# Miniprotein binder design against Deinococcus hopiensis thioredoxin-dependent peroxiredoxin

The target was the thioredoxin-dependent peroxiredoxin of Deinococcus hopiensis.

Target sequence: MAPNATPALQTGEPAPDFTALDENGRPVTLSSYRGRWVVLFFFPRASTSHCQMQARRFQALYPEFHLAHAAIAGVSVDPRHSQERFRSACQLSFPLVADADQAVSSAYGVLGEPMPEEDLPVTRRETFLISPEGHIAYRWEGVVPNVHADEVLDQLREMQGMPLLPRQRHREKERQPSSCLRNGCGFTAWCVERSKRKRAYR

Starting binder sequence: MITEEDKEFVARAVAGADISDMTFDELSDGFERLADIVEDTPYSELGPTAKELGRAFNRIERLMYVRYRRLQ

A model of the two together, with the target as the first chain:
Amino acid sequence: MAPNATPALQTGEPAPDFTALDENGRPVTLSSYRGRWVVLFFFPRASTSHCQMQARRFQALYPEFHLAHAAIAGVSVDPRHSQERFRSACQLSFPLVADADQAVSSAYGVLGEPMPEEDLPVTRRETFLISPEGHIAYRWEGVVPNVHADEVLDQLREMQGMPLLPRQRHREKERQPSSCLRNGCGFTAWCVERSKRKRAYR
Amino acid sequence: MITEEDKEFVARAVAGADISDMTFDELSDGFERLADIVEDTPYSELGPTAKELGRAFNRIERLMYVRYRRLQ
């Protein structure tokens, strides 16, 4: 059961305004985005493959978000240099806010409980869709990292009365072949040989 | 169409079974397999809710981070 101390932001409420630095030390101010939709996605850590997976999918769909008049910004508690490395490694076209003092994450109620072995707070993987008037239009609390950007785009287009787009499977270029392929079921049931009939590269 | 083998894998991942002693590579392979299944399968065929799946991904990711730190 989650504690009741974190404010619950609801749809229709004004999104908390902020000014914070992006990966290049430039200010990002939410209210400067008025007139456009804003996808504000929070992620736990810039250095993990799962954050790359999510961010790369947002990047792959970036032209569609642009056509839907939506800006994208990512937020984590990582310092600026970590965000810079992350943005460069994934070749992102959108800013990554370095929320090292946790002010943005706290205002949005997305700080989770620290893990016992962690020295740093853990940000929950949540996304807010913010209207051109600056109000929360949608909030995702159950993010599945590799399909999330598609779900956000679907919701945005539905709200705009636009048809949904067919989803395209992302490529597997970030992954090495599983060690399970060398040994079959030599580890646990978890480590089952990857299906040979799985979709090939496009 | 999801196979019975994949359904069992998803159920075990959501339950958190057998992951506490996995290596970084085993966790990474499991994460990727779960991601592939979710991408290819409508939620209605998977069984777990999107929230349950998100928690499973988070659990795996946290353990991978712990293993990664030990490698550094």
């Amino acid at each position: 059961m989650a504690p009741n101390a974190t404010p619950a932001l609801q749809t229709g409420e004004p999104a908390p305004d902020f000014t914070a630095l992006d990966e290049n030390g430039r200010p990002v101010t939410l209210s400067s985005y008025r007139g456009r939709w804003v996808v504000l996605f929070f992620f736990p850590r810039a250095s993990t493959s799962h954050c790359q997976m999510q961010a790369r999918r947002f990047q792959a769909l970036y032209p569609e978000f642009h056509l839907a008049h939506a800006a994208i910004a990512g937020v984590s508690v990582d310092p600026r240099h970590s965000q810079e490395r992350f943005r460069s490694a994934c070749q992102l076209s959108f800013p990554l806010v370095a929320d090292a003092d946790q002010a943005v994450s706290s205002a949005y109620g997305v700080l989770g409980e620290p893990m016992p072995e962690e020295d740093l707070p853990v940000t929950r993987r949540e996304t807010f869709l913010i209207s051109p008037e600056g109000h929360i239009a949608y909030r995702w609390e159950g993010v599945v990292p590799n399909v999330h950007a598609d779900e956000v785009l679907d919701q945005l287009r539905e709200m705009q009365g636009m048809p949904l787009l067919p989803r395209q499977r992302h490529r597997e270029k970030e992954r090495q072949p599983s060690s399970c392929l060398r040994n079959g079921c030599g580890f646990t049931a978890w480590c089952v040989e990857r299906s040979k009939r799985k979709r090939a590269y496009r | 169409m999801i196979t019975e083998e994949d359904k069992e894998f998803v159920a075990r991942a959501v339950a958190g079974a057998d992951i506490s002693d996995m290596t970084f590579d085993e966790l990474s392979d499991g994460f990727e397999r779960l991601a592939d299944i979710v991408e290819d399968t409508p939620y209605s065929e998977l069984g777990p809710t999107a929230k349950e799946l998100g928690r499973a991904f988070n659990r795996i990711e946290r353990l991978m981070y712990v293993r990664y730190r030990r490698l550094q």

All structures and binding outcomes described here were computed predictions, and none was measured experimentally.

Trial 1. Two replacements in the binder, V to A at position 38 and M to Q at position 64, made predicted binding stronger than that of the starting design. In helix 2, V38 had rested against target V144, whereas A38 met both V144 and V147 in a shifted pose. In helix 3, M64 had lain against target H50, which Q64 only grazed. The binder also gained salt bridges to target R171 and E113 and lost one to R175. Neither replacement could be credited alone, and both were carried into the current lead.

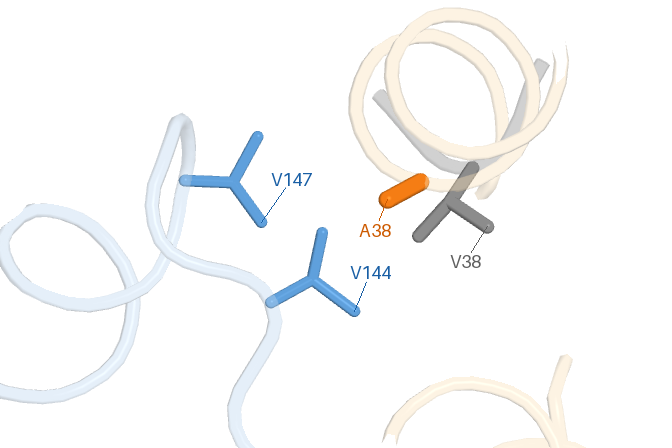
V to A at position 38 beside target V144 and V147, with the old side chain gray, the new one orange and target residues blue. Here and below, any dashes link polar atoms that lie close in one sampled model; some don't hold up in repeat predictions, and the text doesn't count them.

Trial 2. With V to R at position 66, predicted binding was about the same. Both side chains at this helix 3 position contacted target P116, so the added charge found no new partner. Elsewhere, binder D29 lost a hydrogen bond to target S178, and binder R62 lost its salt bridge to target E113. The current lead was retained.

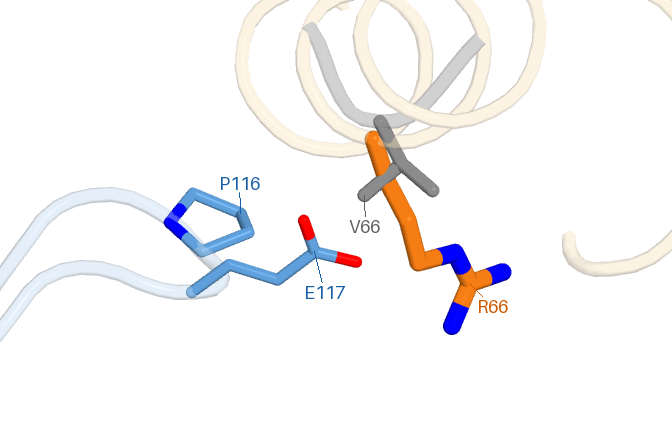
V to R at position 66, with target P116 and E117.

Trial 3. E to A at position 26 left predicted binding essentially unchanged. This helix 2 residue hydrogen-bonded to target W190 through its backbone, which alanine did too while adding contact with target C180. The glutamate side chain therefore appeared dispensable, but the replacement was not kept.

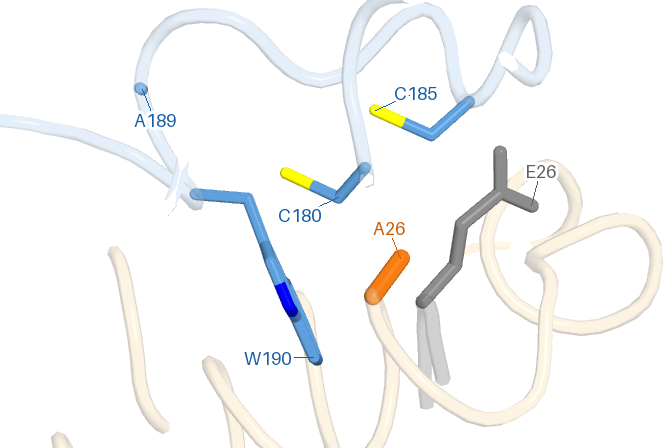
E to A at position 26, with target C180, C185, A189 and W190.

Trial 4. L to P at position 27 together with E to I at position 39 gave weaker predicted binding. Binder L27 had only brushed target W190, while binder E39 had contacted target V147 and formed salt bridges with R169 and R171. The variant could not be placed reliably on the target. Proline may have disrupted helix 2, and isoleucine could not pair with arginine, but these possible causes were not separated. Both replacements were dropped.

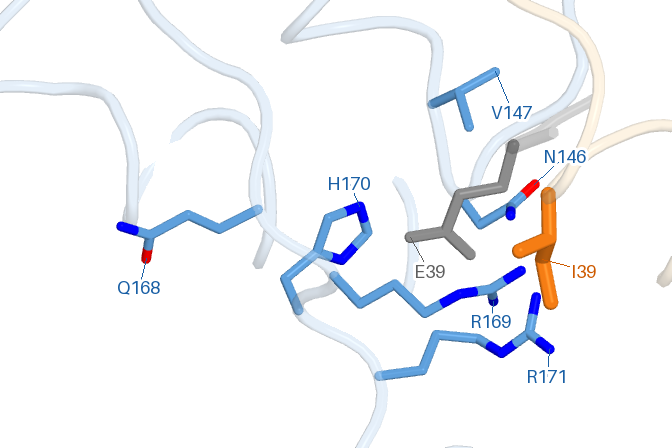
E to I at position 39, overlaid on the earlier design's pose, with target N146, V147, Q168, R169, H170 and R171.

Trial 5. After E to M at position 26, predicted binding stayed level with the current lead. The backbone hydrogen bond to target W190 gave way to contact with V192. As the pose moved, binder A13 and I19 left target W190 for F187. One set of nonpolar contacts seemed to have been traded for a comparable one, and the current lead stood.

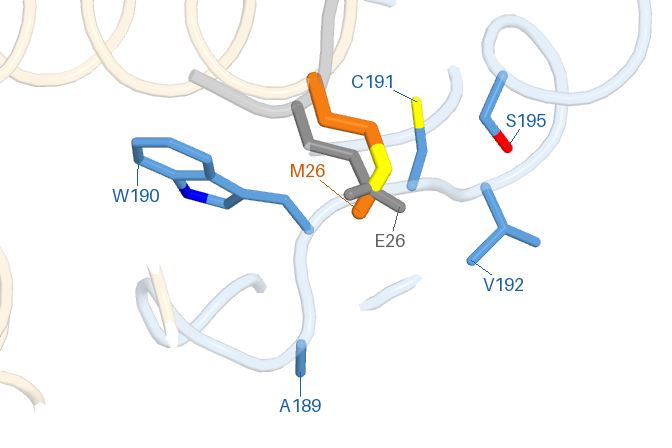
E to M at position 26, with target A189, W190, C191, V192 and S195.

Trial 6. R to N at position 62 weakened predicted binding. From helix 3, R62 had formed a salt bridge with target E113, hydrogen-bonded to the backbone of P114 and leaned against P116. No dependable pose emerged for the variant, which was discarded. Asparagine was probably too short to engage this target loop in the same way.

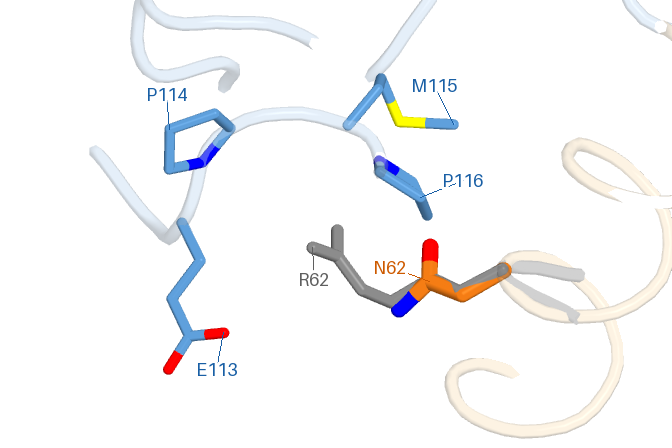
R to N at position 62, overlaid on the earlier design's pose, with target E113, P114, M115 and P116.

Trial 7. K to Y at position 51 made no appreciable difference to predicted binding. The lysine, in helix 3, had made only glancing contact with target E141 and G142, and the tyrosine settled against E141. The pose shifted and interactions with target S178 and E113 were lost, perhaps offsetting the closer contact. The lysine was kept.

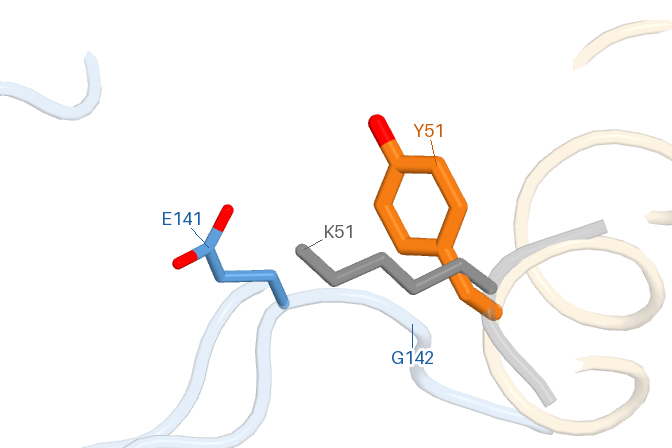
K to Y at position 51, with target E141 and G142.

Trial 8. When E to N at position 61 was combined with R to L at position 62, predicted binding was much weaker. Binder E61 had sat against target H50 and paired with R125, while binder R62 had held the target loop around P114. The variant's pose was too uncertain to show new contacts. Removing both charged groups from helix 3 plausibly undid two neighbouring anchors, and neither replacement was adopted.

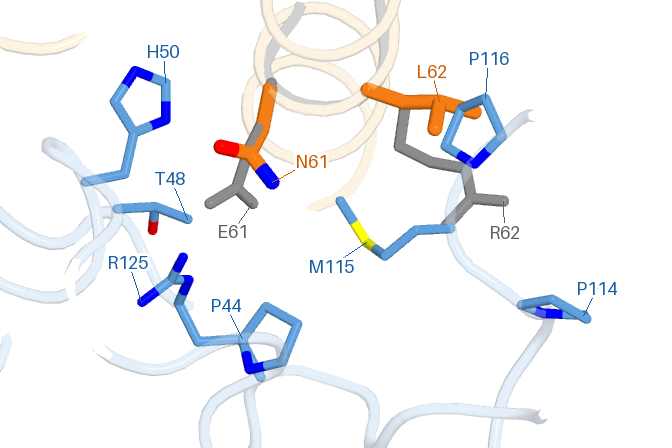
E to N at position 61 and R to L at position 62, overlaid on the earlier design's pose, with target P44, T48, H50, P114, M115, P116 and R125.

Trial 9. R to S at position 62 made predicted binding much weaker, and the variant, which had no trustworthy pose, was set aside. Serine was even shorter than asparagine and presumably could not reach target P114 and P116 as arginine had. Loss of the salt bridge to target E113 was unlikely to be the whole cause, since it had disappeared without apparent cost in trials 2, 3 and 7.

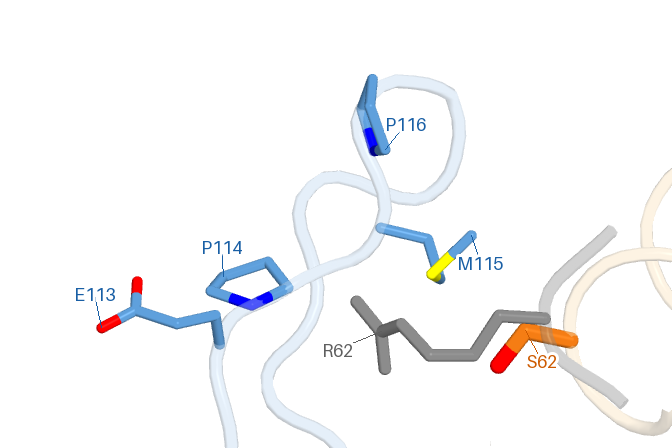
R to S at position 62, with target E113, P114, M115 and P116.

Trial 10. The pair E to F at position 26 and L to M at position 27 led to far weaker predicted binding. The original residues had met target W190 through a backbone hydrogen bond and a light touch, respectively, and the variant could not be positioned with confidence. Those modest contacts did not explain so large a loss. Position 26 had tolerated A and M, leaving the bulky ring, the loss of L27 or their combination as possible causes. The current lead remained.

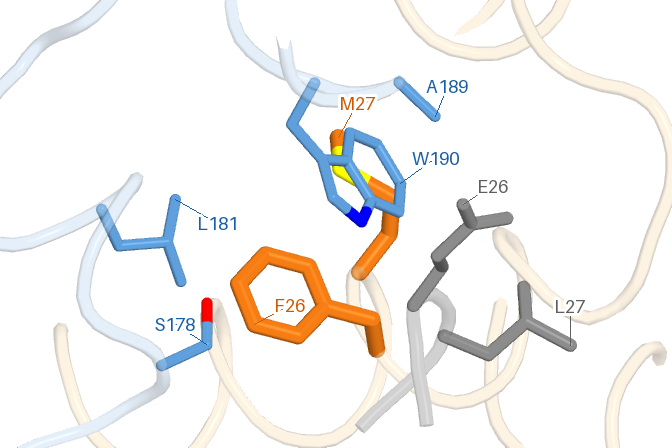
E to F at position 26 and L to M at position 27, overlaid on the earlier design's pose, with target S178, L181, A189 and W190.

Trial 11. With E to T at position 61 and R to I at position 62, predicted binding was far weaker. No reliable pose was obtained, and both replacements were rejected. As in trial 8, the binder had lost the side chains that paired with target R125 and bonded to the P114 backbone. Two adjacent beta-branched residues may also have destabilized helix 3.

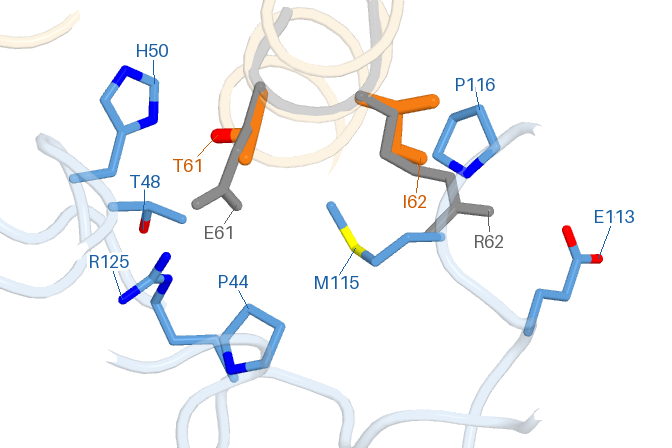
E to T at position 61 and R to I at position 62, overlaid on the earlier design's pose, with target P44, T48, H50, E113, M115, P116 and R125.

Trial 12. V to A at position 66 strengthened predicted binding. Alanine kept the contact with target P116 while the pose shifted, with binder E39 gaining a hydrogen bond to target H170 and binder R62 losing its salt bridge to target E113. Since valine and arginine had performed alike, the small methyl group may have let helix 3 settle more favorably against the loop. This variant became the current lead.

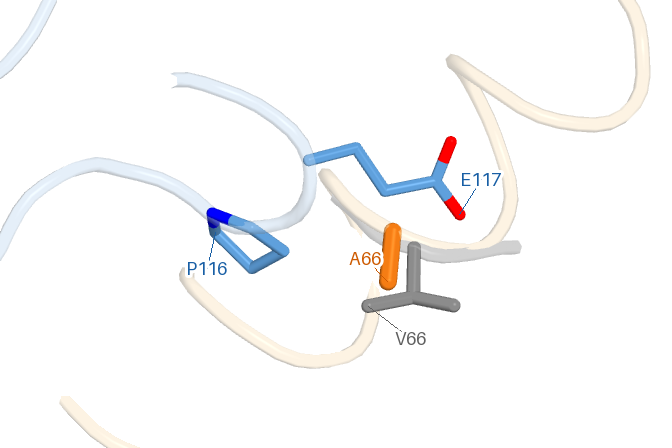
V to A at position 66, with target P116 and E117.

Trial 13. G to R at position 30 produced much stronger predicted binding. The glycine, in helix 2, had skimmed target W190, and the arginine had no consistent target partner, so direct contacts did not explain the gain. In the new pose, binder F9, R12 and I19 left target W190 and binder F24 met it. Binder F31 reached target S49, and binder K51 formed a salt bridge with target E141. Replacing a flexible glycine may have steadied the helix or encouraged this rearrangement. The replacement joined the current lead.

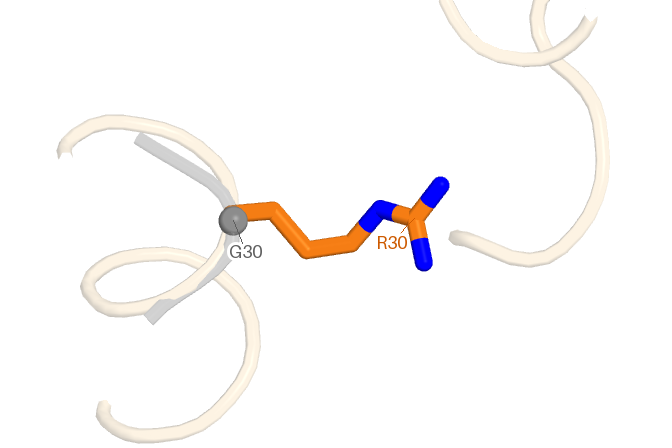
G to R at position 30, with the old binder overlaid on the new pose and no target residue near enough to draw.

Trial 14. Following F to N at position 57, predicted binding was weaker. The phenyl ring in helix 3 had nestled against target H50, V144 and P145, whereas asparagine offered only a hydrogen bond to H50. The pose moved, and binder Y43 lost its hydrogen bond to target E151. A small polar group evidently could not substitute for broad nonpolar contact, so F57 stayed.

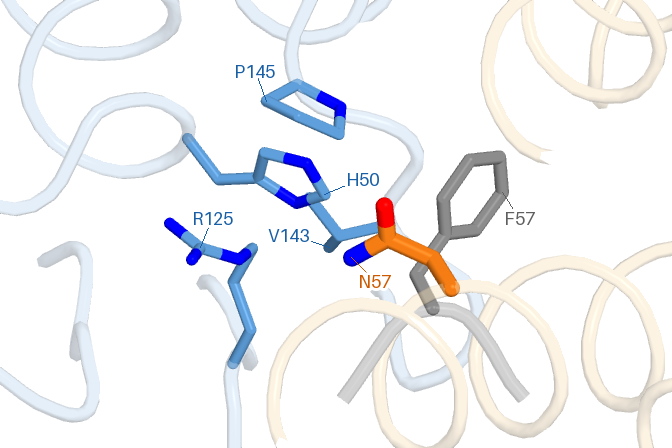
F to N at position 57, with the old binder overlaid on the new pose, beside target H50, R125, V143 and P145.

Trial 15. Q to L at position 64 left predicted binding much weaker. In the current lead, Q64 hydrogen-bonded to target H50 and lay against W190. Leucine could not make that bond and only grazed target F187 and W190, while the shifted pose also cost binder R70 its salt bridge with target E117. The site appeared to prefer a polar amide, consistent with trial 1, and glutamine was retained.

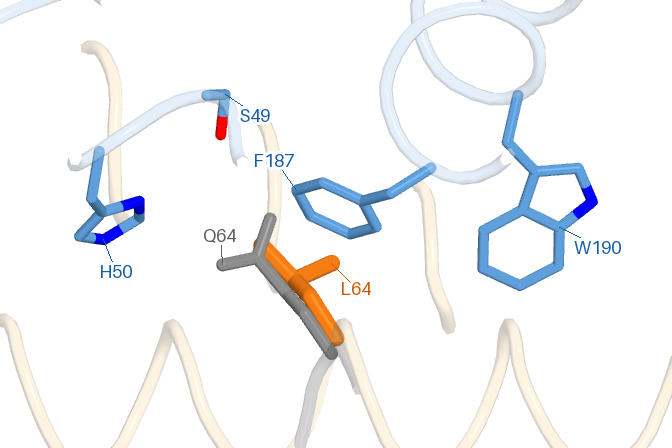
Q to L at position 64, with target S49, H50, F187 and W190.

The best design overall came from trial 13, with much stronger predicted binding than the start and a confidently modelled interface. It carried G to R at position 30, V to A at position 38, M to Q at position 64 and V to A at position 66.

Final binder sequence: MITEEDKEFVARAVAGADISDMTFDELSDRFERLADIAEDTPYSELGPTAKELGRAFNRIERLQYARYRRLQ

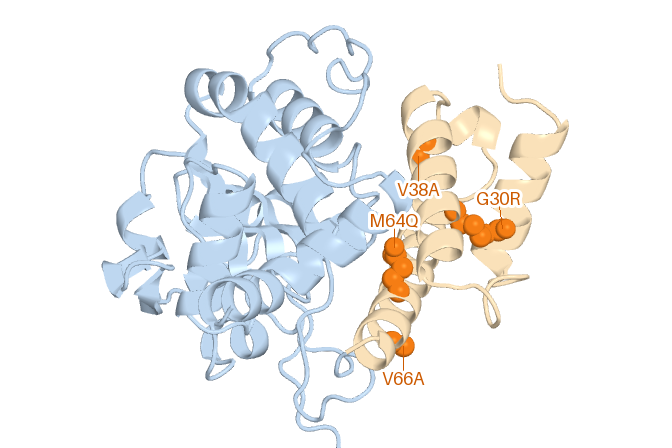
The final complex, with the target pale blue, the binder pale orange and side chains that differ from the start as orange spheres.

The predictions favored an interface carried mainly by binder helix 3. They preferred a large nonpolar ring at 57 against target H50, V144 and P145, a long arginine at 62 reaching target P114 and P116, and an amide at 64 bonding to target H50. Glutamate at 61 engaged target T48 and R125, although it was never replaced alone. Alanine was favored at 66, and arginine over glycine at 30, apparently for indirect reasons. In the final model, untested binder aromatics added further contacts: F31 with target H50 and M53, and F24, Y65 and Y68 with target W190. Binder R69 and R70, also untested, paired with target E118 and E117. The predictions disfavored short side chains at 62, a small polar residue at 57, leucine at 64, removing both charges at 61 and 62, and the paired replacements involving position 27.